The starting design is a nanobody (VHH) directed at a putative uroporphyrin-III c-methyltransferase from Gammaproteobacteria. Every structure and outcome here is computed, with nothing measured in a laboratory.

Target sequence: MIVCKRVYEDKDGYNEGYRVLVDKLWPRGVKKADFHYDEWNKAVAPSTELRKWFHETEDFAEFTQRYNKELEASPENWQSLLAIAKEKSLVLLYSGKDEQHNNAVVLKNFLEHRLSEIK

Starting nanobody: EVQLVESGGGLVQAGGSLRLFCAASGFTVGSSVMAWLRQAPGKRREWVALILPKGYTVYADSVKDRFTISRDNAKNTVSLQMNSLKPEDTAIYFCARRDDGGSMLWGQGTQVTVSS

Structure prediction before any mutation:
């Protein structure tokens, strides 16, 4: 099971499986010592160029297509996440305000599609 | 200075076994996500196995049940036991560390060649 959770909406975080931050930048105002996570995977996040483009255009459909292409080009960045998701819940942590149109949602759908191809 | 040095590679017949070692310096292997990756000739580098700080291990499907990643905190090493080797396992094997900030550090690699 793959779940997206916004960092600022995550109260306690235990018993939620493997918790990975999938943003390029550390969440503003969050101390590492006070935040429950297992991994920060900057490499799986959208490129800086794509992130800035999306911030300016807000075109989620095109963002989704471009981010999927970035993911397809660098399987080494997410293959371990796919393997973890087979064995336990995977929690994709993100900081953006839009809970429906963000990089974590795109990554979740990408990984779920890959999981369906394996099974 | 942070360094990873792989060793234990060599030539082995199909069906054989080999154990790779990764010696770490400048950090504690038990506090990082440690991984083995490999790169076959003409192919992209692919993930093989990882071990989490909490001790959980995860494997690529292509090596599951044949390879075992382990960690020795006292010696500050990570190892990869490779059993039932196949010609398609031929590659340069890299030890890698992912720190808390997501940065990757790679070793120089060790060659494993599996002959049919």
């Amino acid at each position: 099971m793959i779940v997206c959770k916004r960092v600022y909406e995550d109260k306690d975080g235990y018993n939620e499986g493997y918790r990975v931050l999938v943003d390029k930048l550390w969440p503003r105002g969050v101390k590492k010592a006070d935040f429950h996570y297992d991994e920060w995977n900057k490499a799986v996040a959208p490129s800086t160029e794509l992130r800035k483009w999306f911030h300016e255009t807000e075109d989620f459909a095109e963002f989704t297509q471009r981010y999927n292409k970035e993911l397809e080009a660098s399987p080494e960045n997410w293959q371990s996440l796919l393997a973890i998701a087979k064995e336990k819940s995977l929690v994709l942590l993100y900081s953006g305000k839009d809970e429906q149109h963000n990089n974590a949602v795109v990554l979740k759908n990408f990984l779920e599609h890959r999981l369906s191809e394996i099974k | 200075e942070v360094q990873l040095v792989e060793s234990g590679g060599g030539l082995v017949q199909a069906g054989g076994s080999l154990r790779l070692f990764c010696a770490a310096s400048g950090f504690t292997v038990g506090s990082s996500v440690m991984a083995w990756l490999r790169q076959a000739p003409g192919k992209r580098r692919e993930w093989v196995a990882l071990i989490l700080p909490k001790g959980y291990t995860v494997y690529a499907d292509s090596v599951k049940d044949r390879f075992t990643i382990s960690r020795d905190n006292a010696k500050n090493t990570v190892s990869l036991q490779m059993n039932s080797l196949k010609p398609e396992d031929t590659a340069i094997y890299f030890c890698a560390r992912r720190d808390d900030g997501g940065s990757m550090l790679w070793g120089q690699g060790t060659q494993v060649t599996v002959s049919s």

Residues are numbered sequentially along each chain, not by an antibody scheme. The binder's framework Trp47 lies against the target's helical Gln79, Ser80 and Ala83, while framework Asp61 pairs with Lys86. In CDR2, Leu50, Leu52 and Val58 rest on the target's Ser80, Tyr18 and Ala83/Ile84 respectively, and Lys54 pairs with Asp38. In CDR3, Arg98 and Asp100 form salt bridges with the target's Glu39 and Lys32, and the Gly101 backbone hydrogen-bonds to Lys42. Each trial edits the incumbent, the best design so far, and is compared with it.

Problem 1. What does R98Q, in CDR3, do to the starting design?

Solution. It ranks lower. The binder's Arg98 had a salt bridge with Glu39 on a target strand, which neutral glutamine cannot keep. The edited binder has no reliable pose, so its new contacts are unknown.

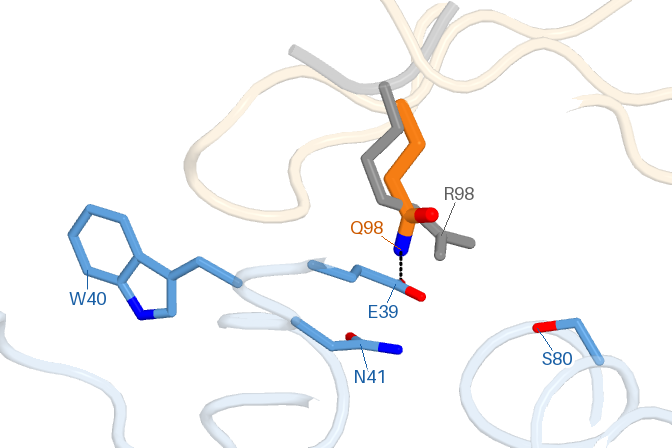
R98Q near the target's Glu39 and Ser80, with the old side chain gray, the new one orange and target residues blue. Dashes in these pictures mark polar contacts in a single prediction; a bond that most other predictions lack is treated as absent in the text.

Problem 2. How does R98Q fare together with L52M in CDR2 and G102E in CDR3?

Solution. The trio comes out ahead in the prediction and becomes the incumbent. The binder's Met52 keeps leucine's contact with the target's Tyr18 and also reaches Asp38. Glu102 forms a salt bridge with the target's Lys42, which glycine only brushed, while Gln98 just grazes Glu39 and Ser80. Since R98Q alone lost ground, one or both companions presumably help.

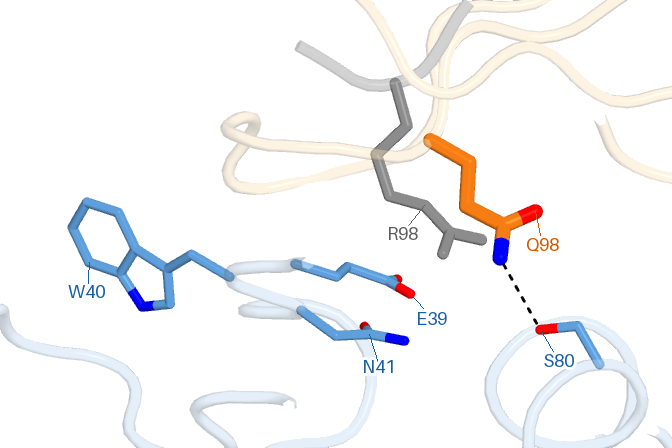
R98Q beside the target's Glu39, Trp40, Asn41 and Ser80.

Problem 3. What follows from P53K in CDR2?

Solution. Predicted affinity increases, and the edit is kept. Proline had no consistent target contact, and lysine only skims the target's Tyr37 and Asp38. Elsewhere, the binder's Val33 settles against Glu39, Met52 reaches Ile84, and Asp100 gains a backbone-to-backbone hydrogen bond with Trp40, while Tyr56 loses its packing against Lys88. A positive charge near acidic Asp38 may help the loops settle.

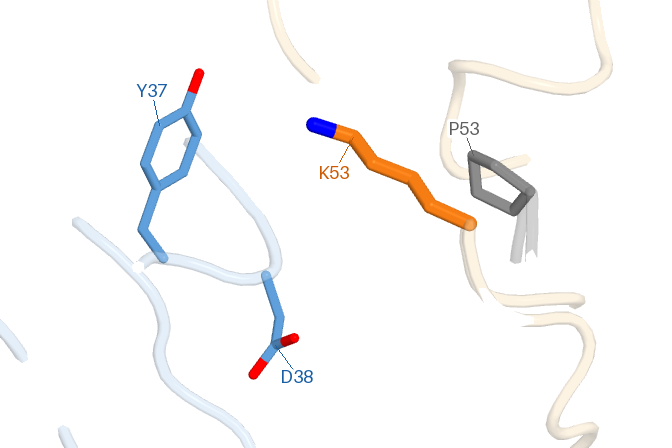
P53K beside the target's Tyr37 and Asp38.

Problem 4. How does V33I, in CDR1, compare?

Solution. It ranks far lower. Isoleucine leans on the target's Glu39 as valine did, and the binder's Tyr56 returns to Lys88. The contacts do not explain the drop, though room for an extra carbon may be lacking.

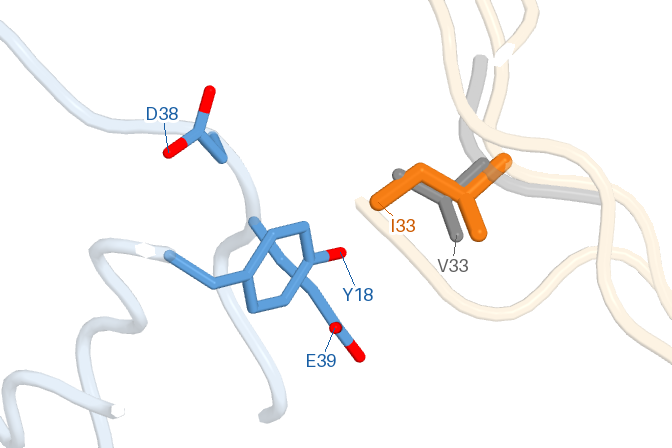
V33I with the target's Tyr18, Asp38 and Glu39.

Problem 5. What happens when Q98R restores the original arginine?

Solution. The design is expected to be a weaker binder. In the incumbent, Gln98 hydrogen-bonds to the target's Glu39 and Ser80. Arginine bonds to Ser80 and the Asn77 backbone and restores the Glu39 salt bridge, but the binder's Asp100 loses its backbone bond with Trp40. Given the first trial, the preferred residue here seems to depend on the surrounding loops.

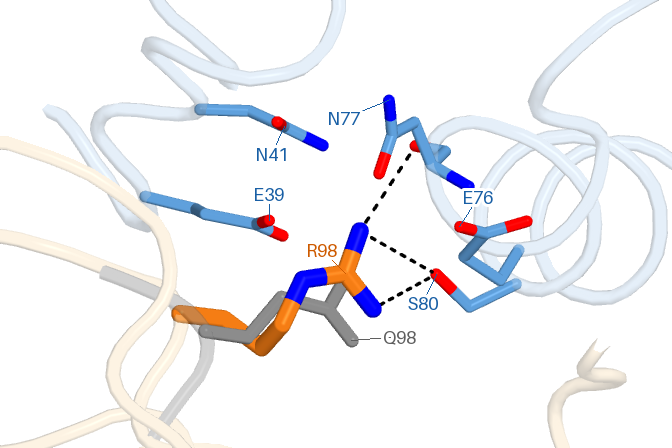
Q98R with the target's Glu39, Asn77 and Ser80.

Problem 6. What about threonine at that position, Q98T?

Solution. Predicted affinity decreases sharply. Threonine makes neither of glutamine's hydrogen bonds and only grazes the target's Glu39, probably being too short to span the gap to Ser80. The binder also loses Val33's contact with Glu39 and Asp100's bond with Trp40, although Tyr56 regains Lys88.

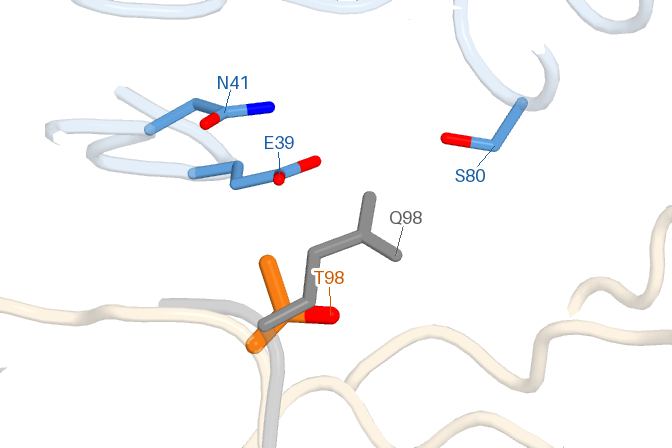
Q98T with the target's Glu39, Asn41 and Ser80.

Problem 7. How does K53N, in CDR2, fare?

Solution. It falls far behind in the prediction. Lysine skimmed the target's Tyr37 and Asp38, and asparagine skims only Asp38. The binder's Val33 and framework Leu37 also come away from Glu39 and Glu76. Lysine has now outranked both proline and asparagine, suggesting that its charge or length matters despite little direct contact.

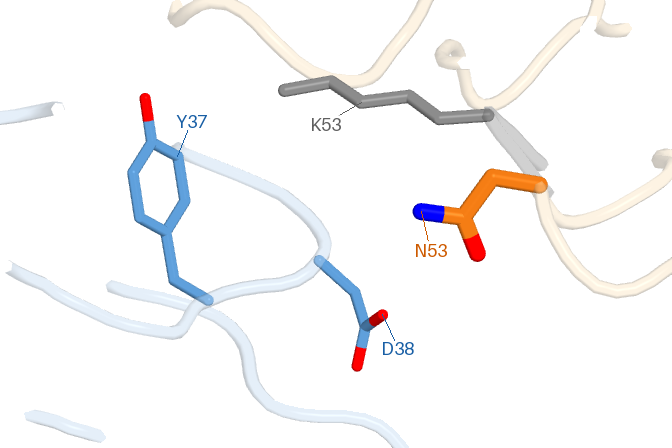
K53N beside the target's Tyr37 and Asp38.

Problem 8. What results from L50R and V58N in CDR2, plus D99N in CDR3?

Solution. The design ranks far lower, and no pose can be trusted. Previously, the binder's Leu50 brushed the target's Ser80, Val58 lay against Ile84, and Asp99 lightly met Glu39 and Trp40. Charged or polar side chains may suit that helix face poorly, but no single edit can be blamed.

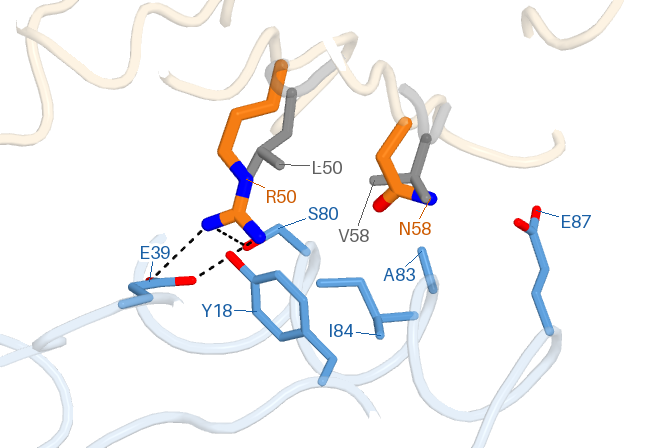
V58N and L50R with the target's Ser80, Ala83 and Ile84.

Problem 9. What is the effect of M52Y in CDR2?

Solution. A much weaker binder is expected, and its placement is uncertain. The binder's Met52 touched both Tyr18 on a target strand and Ile84 on a helix. A flexible, unbranched chain plausibly fits between them where a rigid ring cannot.

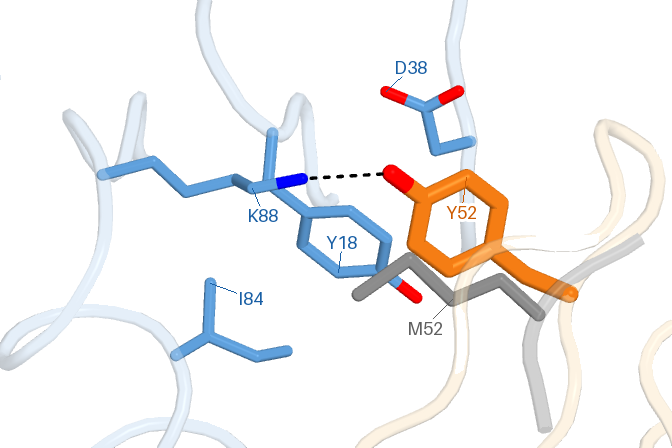
M52Y with the target's Tyr18, Asp38, Ile84 and Lys88.

Problem 10. How does L50F, also in CDR2, turn out?

Solution. Predicted affinity decreases steeply. Phenylalanine presses more closely than leucine on the target's Ser80, and the binder's Lys54 gains a salt bridge with Asp38. However, framework Leu37 leaves the target's Glu76, and framework Arg44 loses its contact with Pro75 and its bond to the Ala73 backbone. The bulkier ring may lever the framework away.

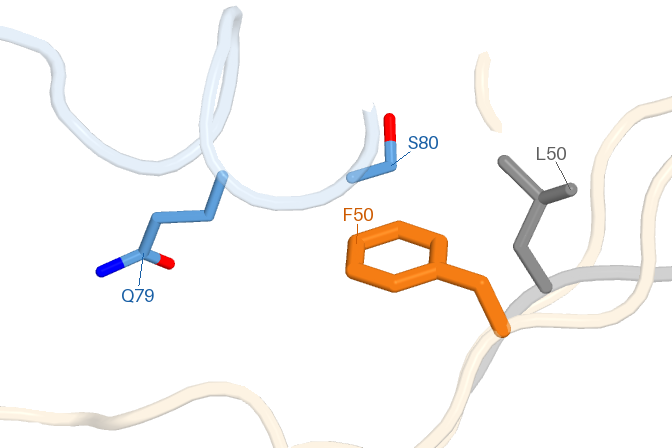
L50F beside the target's Gln79 and Ser80.

Problem 11. What do M52L and Y56S in CDR2 do alongside Q98R in CDR3?

Solution. Together they rank far lower. The binder's Leu52 keeps the target's Tyr18 but misses Ile84, and Ser56 grazes Lys88 as tyrosine did. Arg98 pairs with Glu39 and bonds to Ser80, while Asp100 again loses its bond with Trp40. Q98R was unfavorable alone, but the shares of the other edits cannot be separated here.

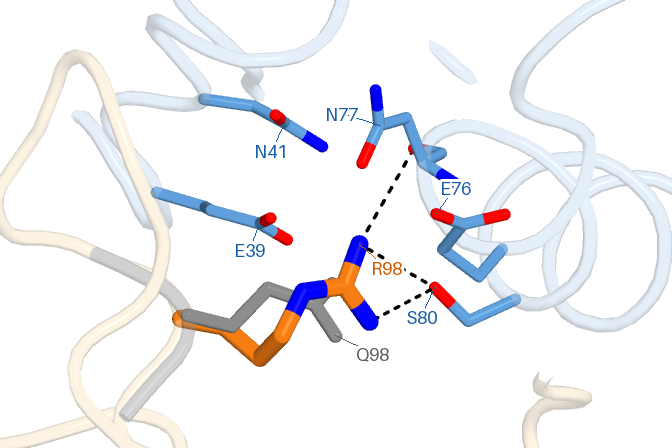
Q98R near the target's Glu39, Glu76, Asn77 and Ser80.

Problem 12. How does Q98L, in CDR3, compare with the incumbent?

Solution. It comes out far behind in the prediction. Leucine cannot replace glutamine's hydrogen bonds to the target's Glu39 and Ser80, and only brushes Glu39. The binder's Val33 and Leu37 lose their contacts with Glu39 and Glu76, and Trp47 loses its backbone bond to Gln79. This spot appears to need a polar tip.

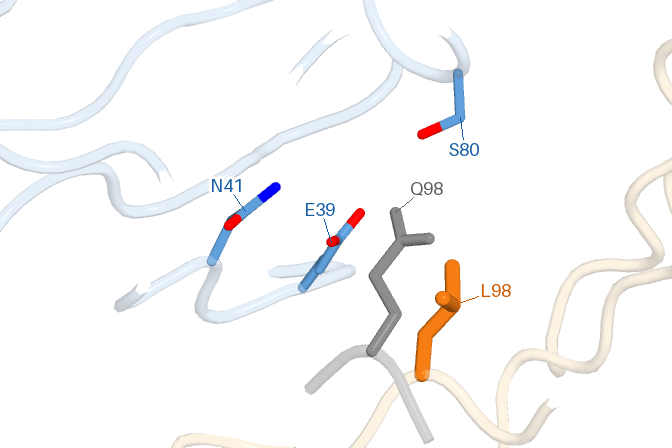
Q98L with the target's Glu39, Asn41 and Ser80.

Problem 13. What does Y56S, in CDR2, do by itself?

Solution. Predicted affinity increases greatly, making this the incumbent. Tyrosine only grazed the target's Lys88, and serine has no lasting target contact, so no new interaction explains the gain. Removing a bulky ring may let the rest sit better. The same edit was part of the losing eleventh trial, which shows how a combination can hide a useful edit.

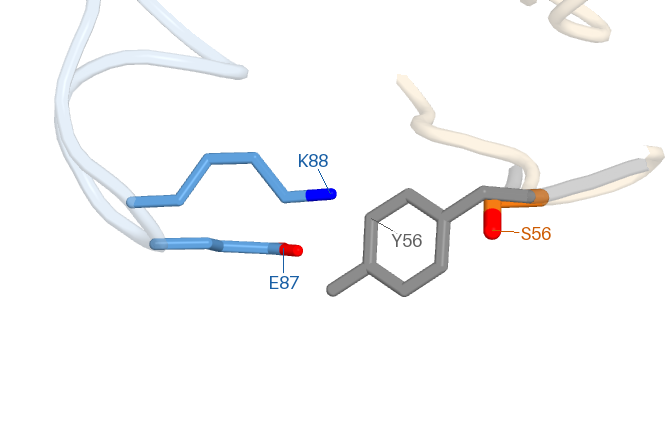
Y56S near the target's Glu87 and Lys88.

Problem 14. What comes of Y59K in CDR2 with D99L and D100Q in CDR3?

Solution. The design ranks far lower and has no dependable pose. The binder's Tyr59 had lightly touched the target's Ala83, and Asp99 had brushed Glu39 and Trp40. Asp100 had held both Lys32 and the Trp40 backbone. Losing its charge is one plausible cause among the three edits.

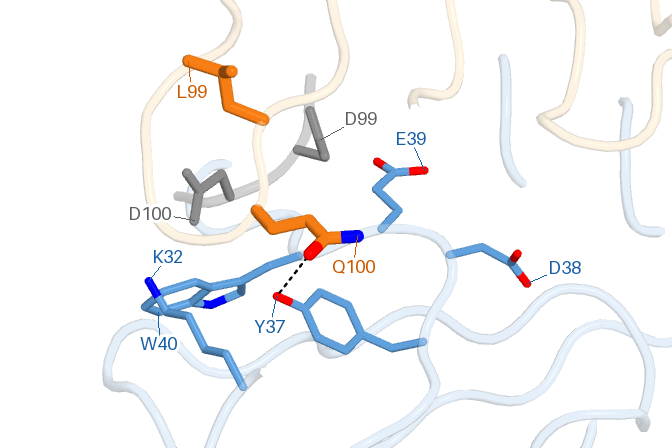
D100Q and D99L with the target's Lys32, Glu39 and Trp40.

Problem 15. How do V33P, L50I and D100S, one in each CDR, fare together?

Solution. They are expected to give a much weaker binder. The binder's Pro33 and Ile50 retain the contacts with the target's Glu39 and Ser80, and Lys53 now rests against Asp38. Ser100, however, keeps neither the Lys32 salt bridge nor the Trp40 backbone bond. That is the clearest loss, although D100S is not tested alone.

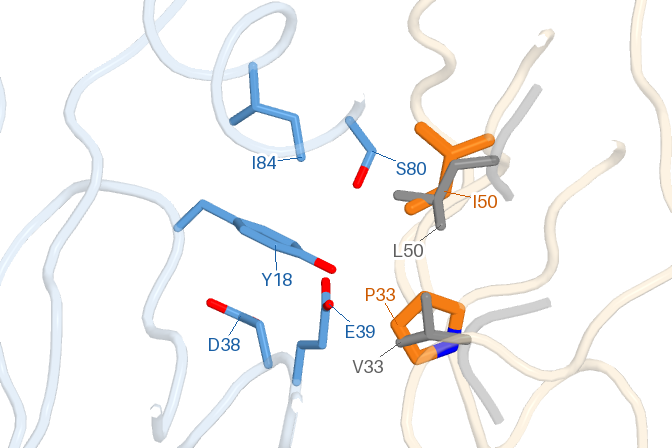
V33P and L50I near the target's Tyr18, Glu39 and Ser80.

Problem 16. What does D99G do in CDR3?

Solution. Predicted affinity decreases sharply. Aspartate only brushed the target's Glu39 and Trp40, whereas glycine makes a backbone-to-backbone hydrogen bond with Trp40. Meanwhile the binder's Asp100 loses its salt bridge with Lys32. Asp99 may therefore matter by holding the loop in a shape that positions its neighbor.

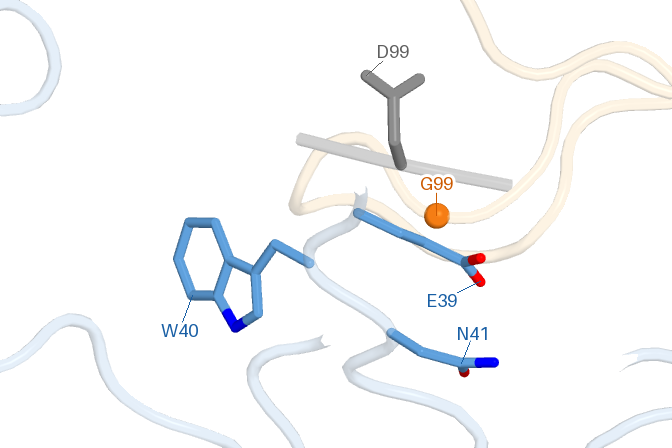
D99G beside the target's Glu39, Trp40 and Asn41.

The best design comes from trial 13 and carries L52M, P53K, Y56S, R98Q and G102E. It ranks far higher than the start, and its interface is predicted with confidence.

Final nanobody: EVQLVESGGGLVQAGGSLRLFCAASGFTVGSSVMAWLRQAPGKRREWVALIMKKGSTVYADSVKDRFTISRDNAKNTVSLQMNSLKPEDTAIYFCARQDDGESMLWGQGTQVTVSS

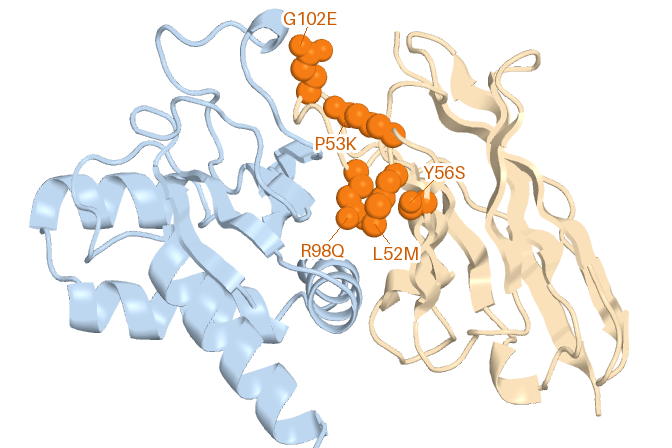
The whole final complex, with the target pale blue, the binder pale orange and side chains that differ from the start as orange spheres.

The predictions favor a binder that holds both the target's helical surface and its Glu39–Trp40 strand. On the helical side, framework Arg44 bonds to the backbone of Glu72 and Ala73, Leu37 meets Glu76, Trp47 covers Gln79, Ser80 and Ala83, and Asp61 pairs with Lys86. CDR2 adds nonpolar side chains of moderate size: Leu50 against Ser80, Val58 against Ile84, and flexible Met52 between Tyr18 and Ile84.

At the strand, the favored binder has a compact Val33 against Glu39 and, with these loops, a neutral, polar Gln98 linking Glu39 to Ser80. Acidic Asp100 pairs with Lys32 and bonds to the Trp40 backbone, while the Gly101 backbone holds Lys42. Glu102 is retained, but its salt bridge is not among the final contacts and its own benefit is unproven. Lys53, a small Ser56 and Asp99 are favored despite little direct contact.

The predictions argue against aromatic rings at binder positions 50, 52 and 56, isoleucine at 33, short or nonpolar side chains at 98, and edits that disturb Asp100's hold on the target.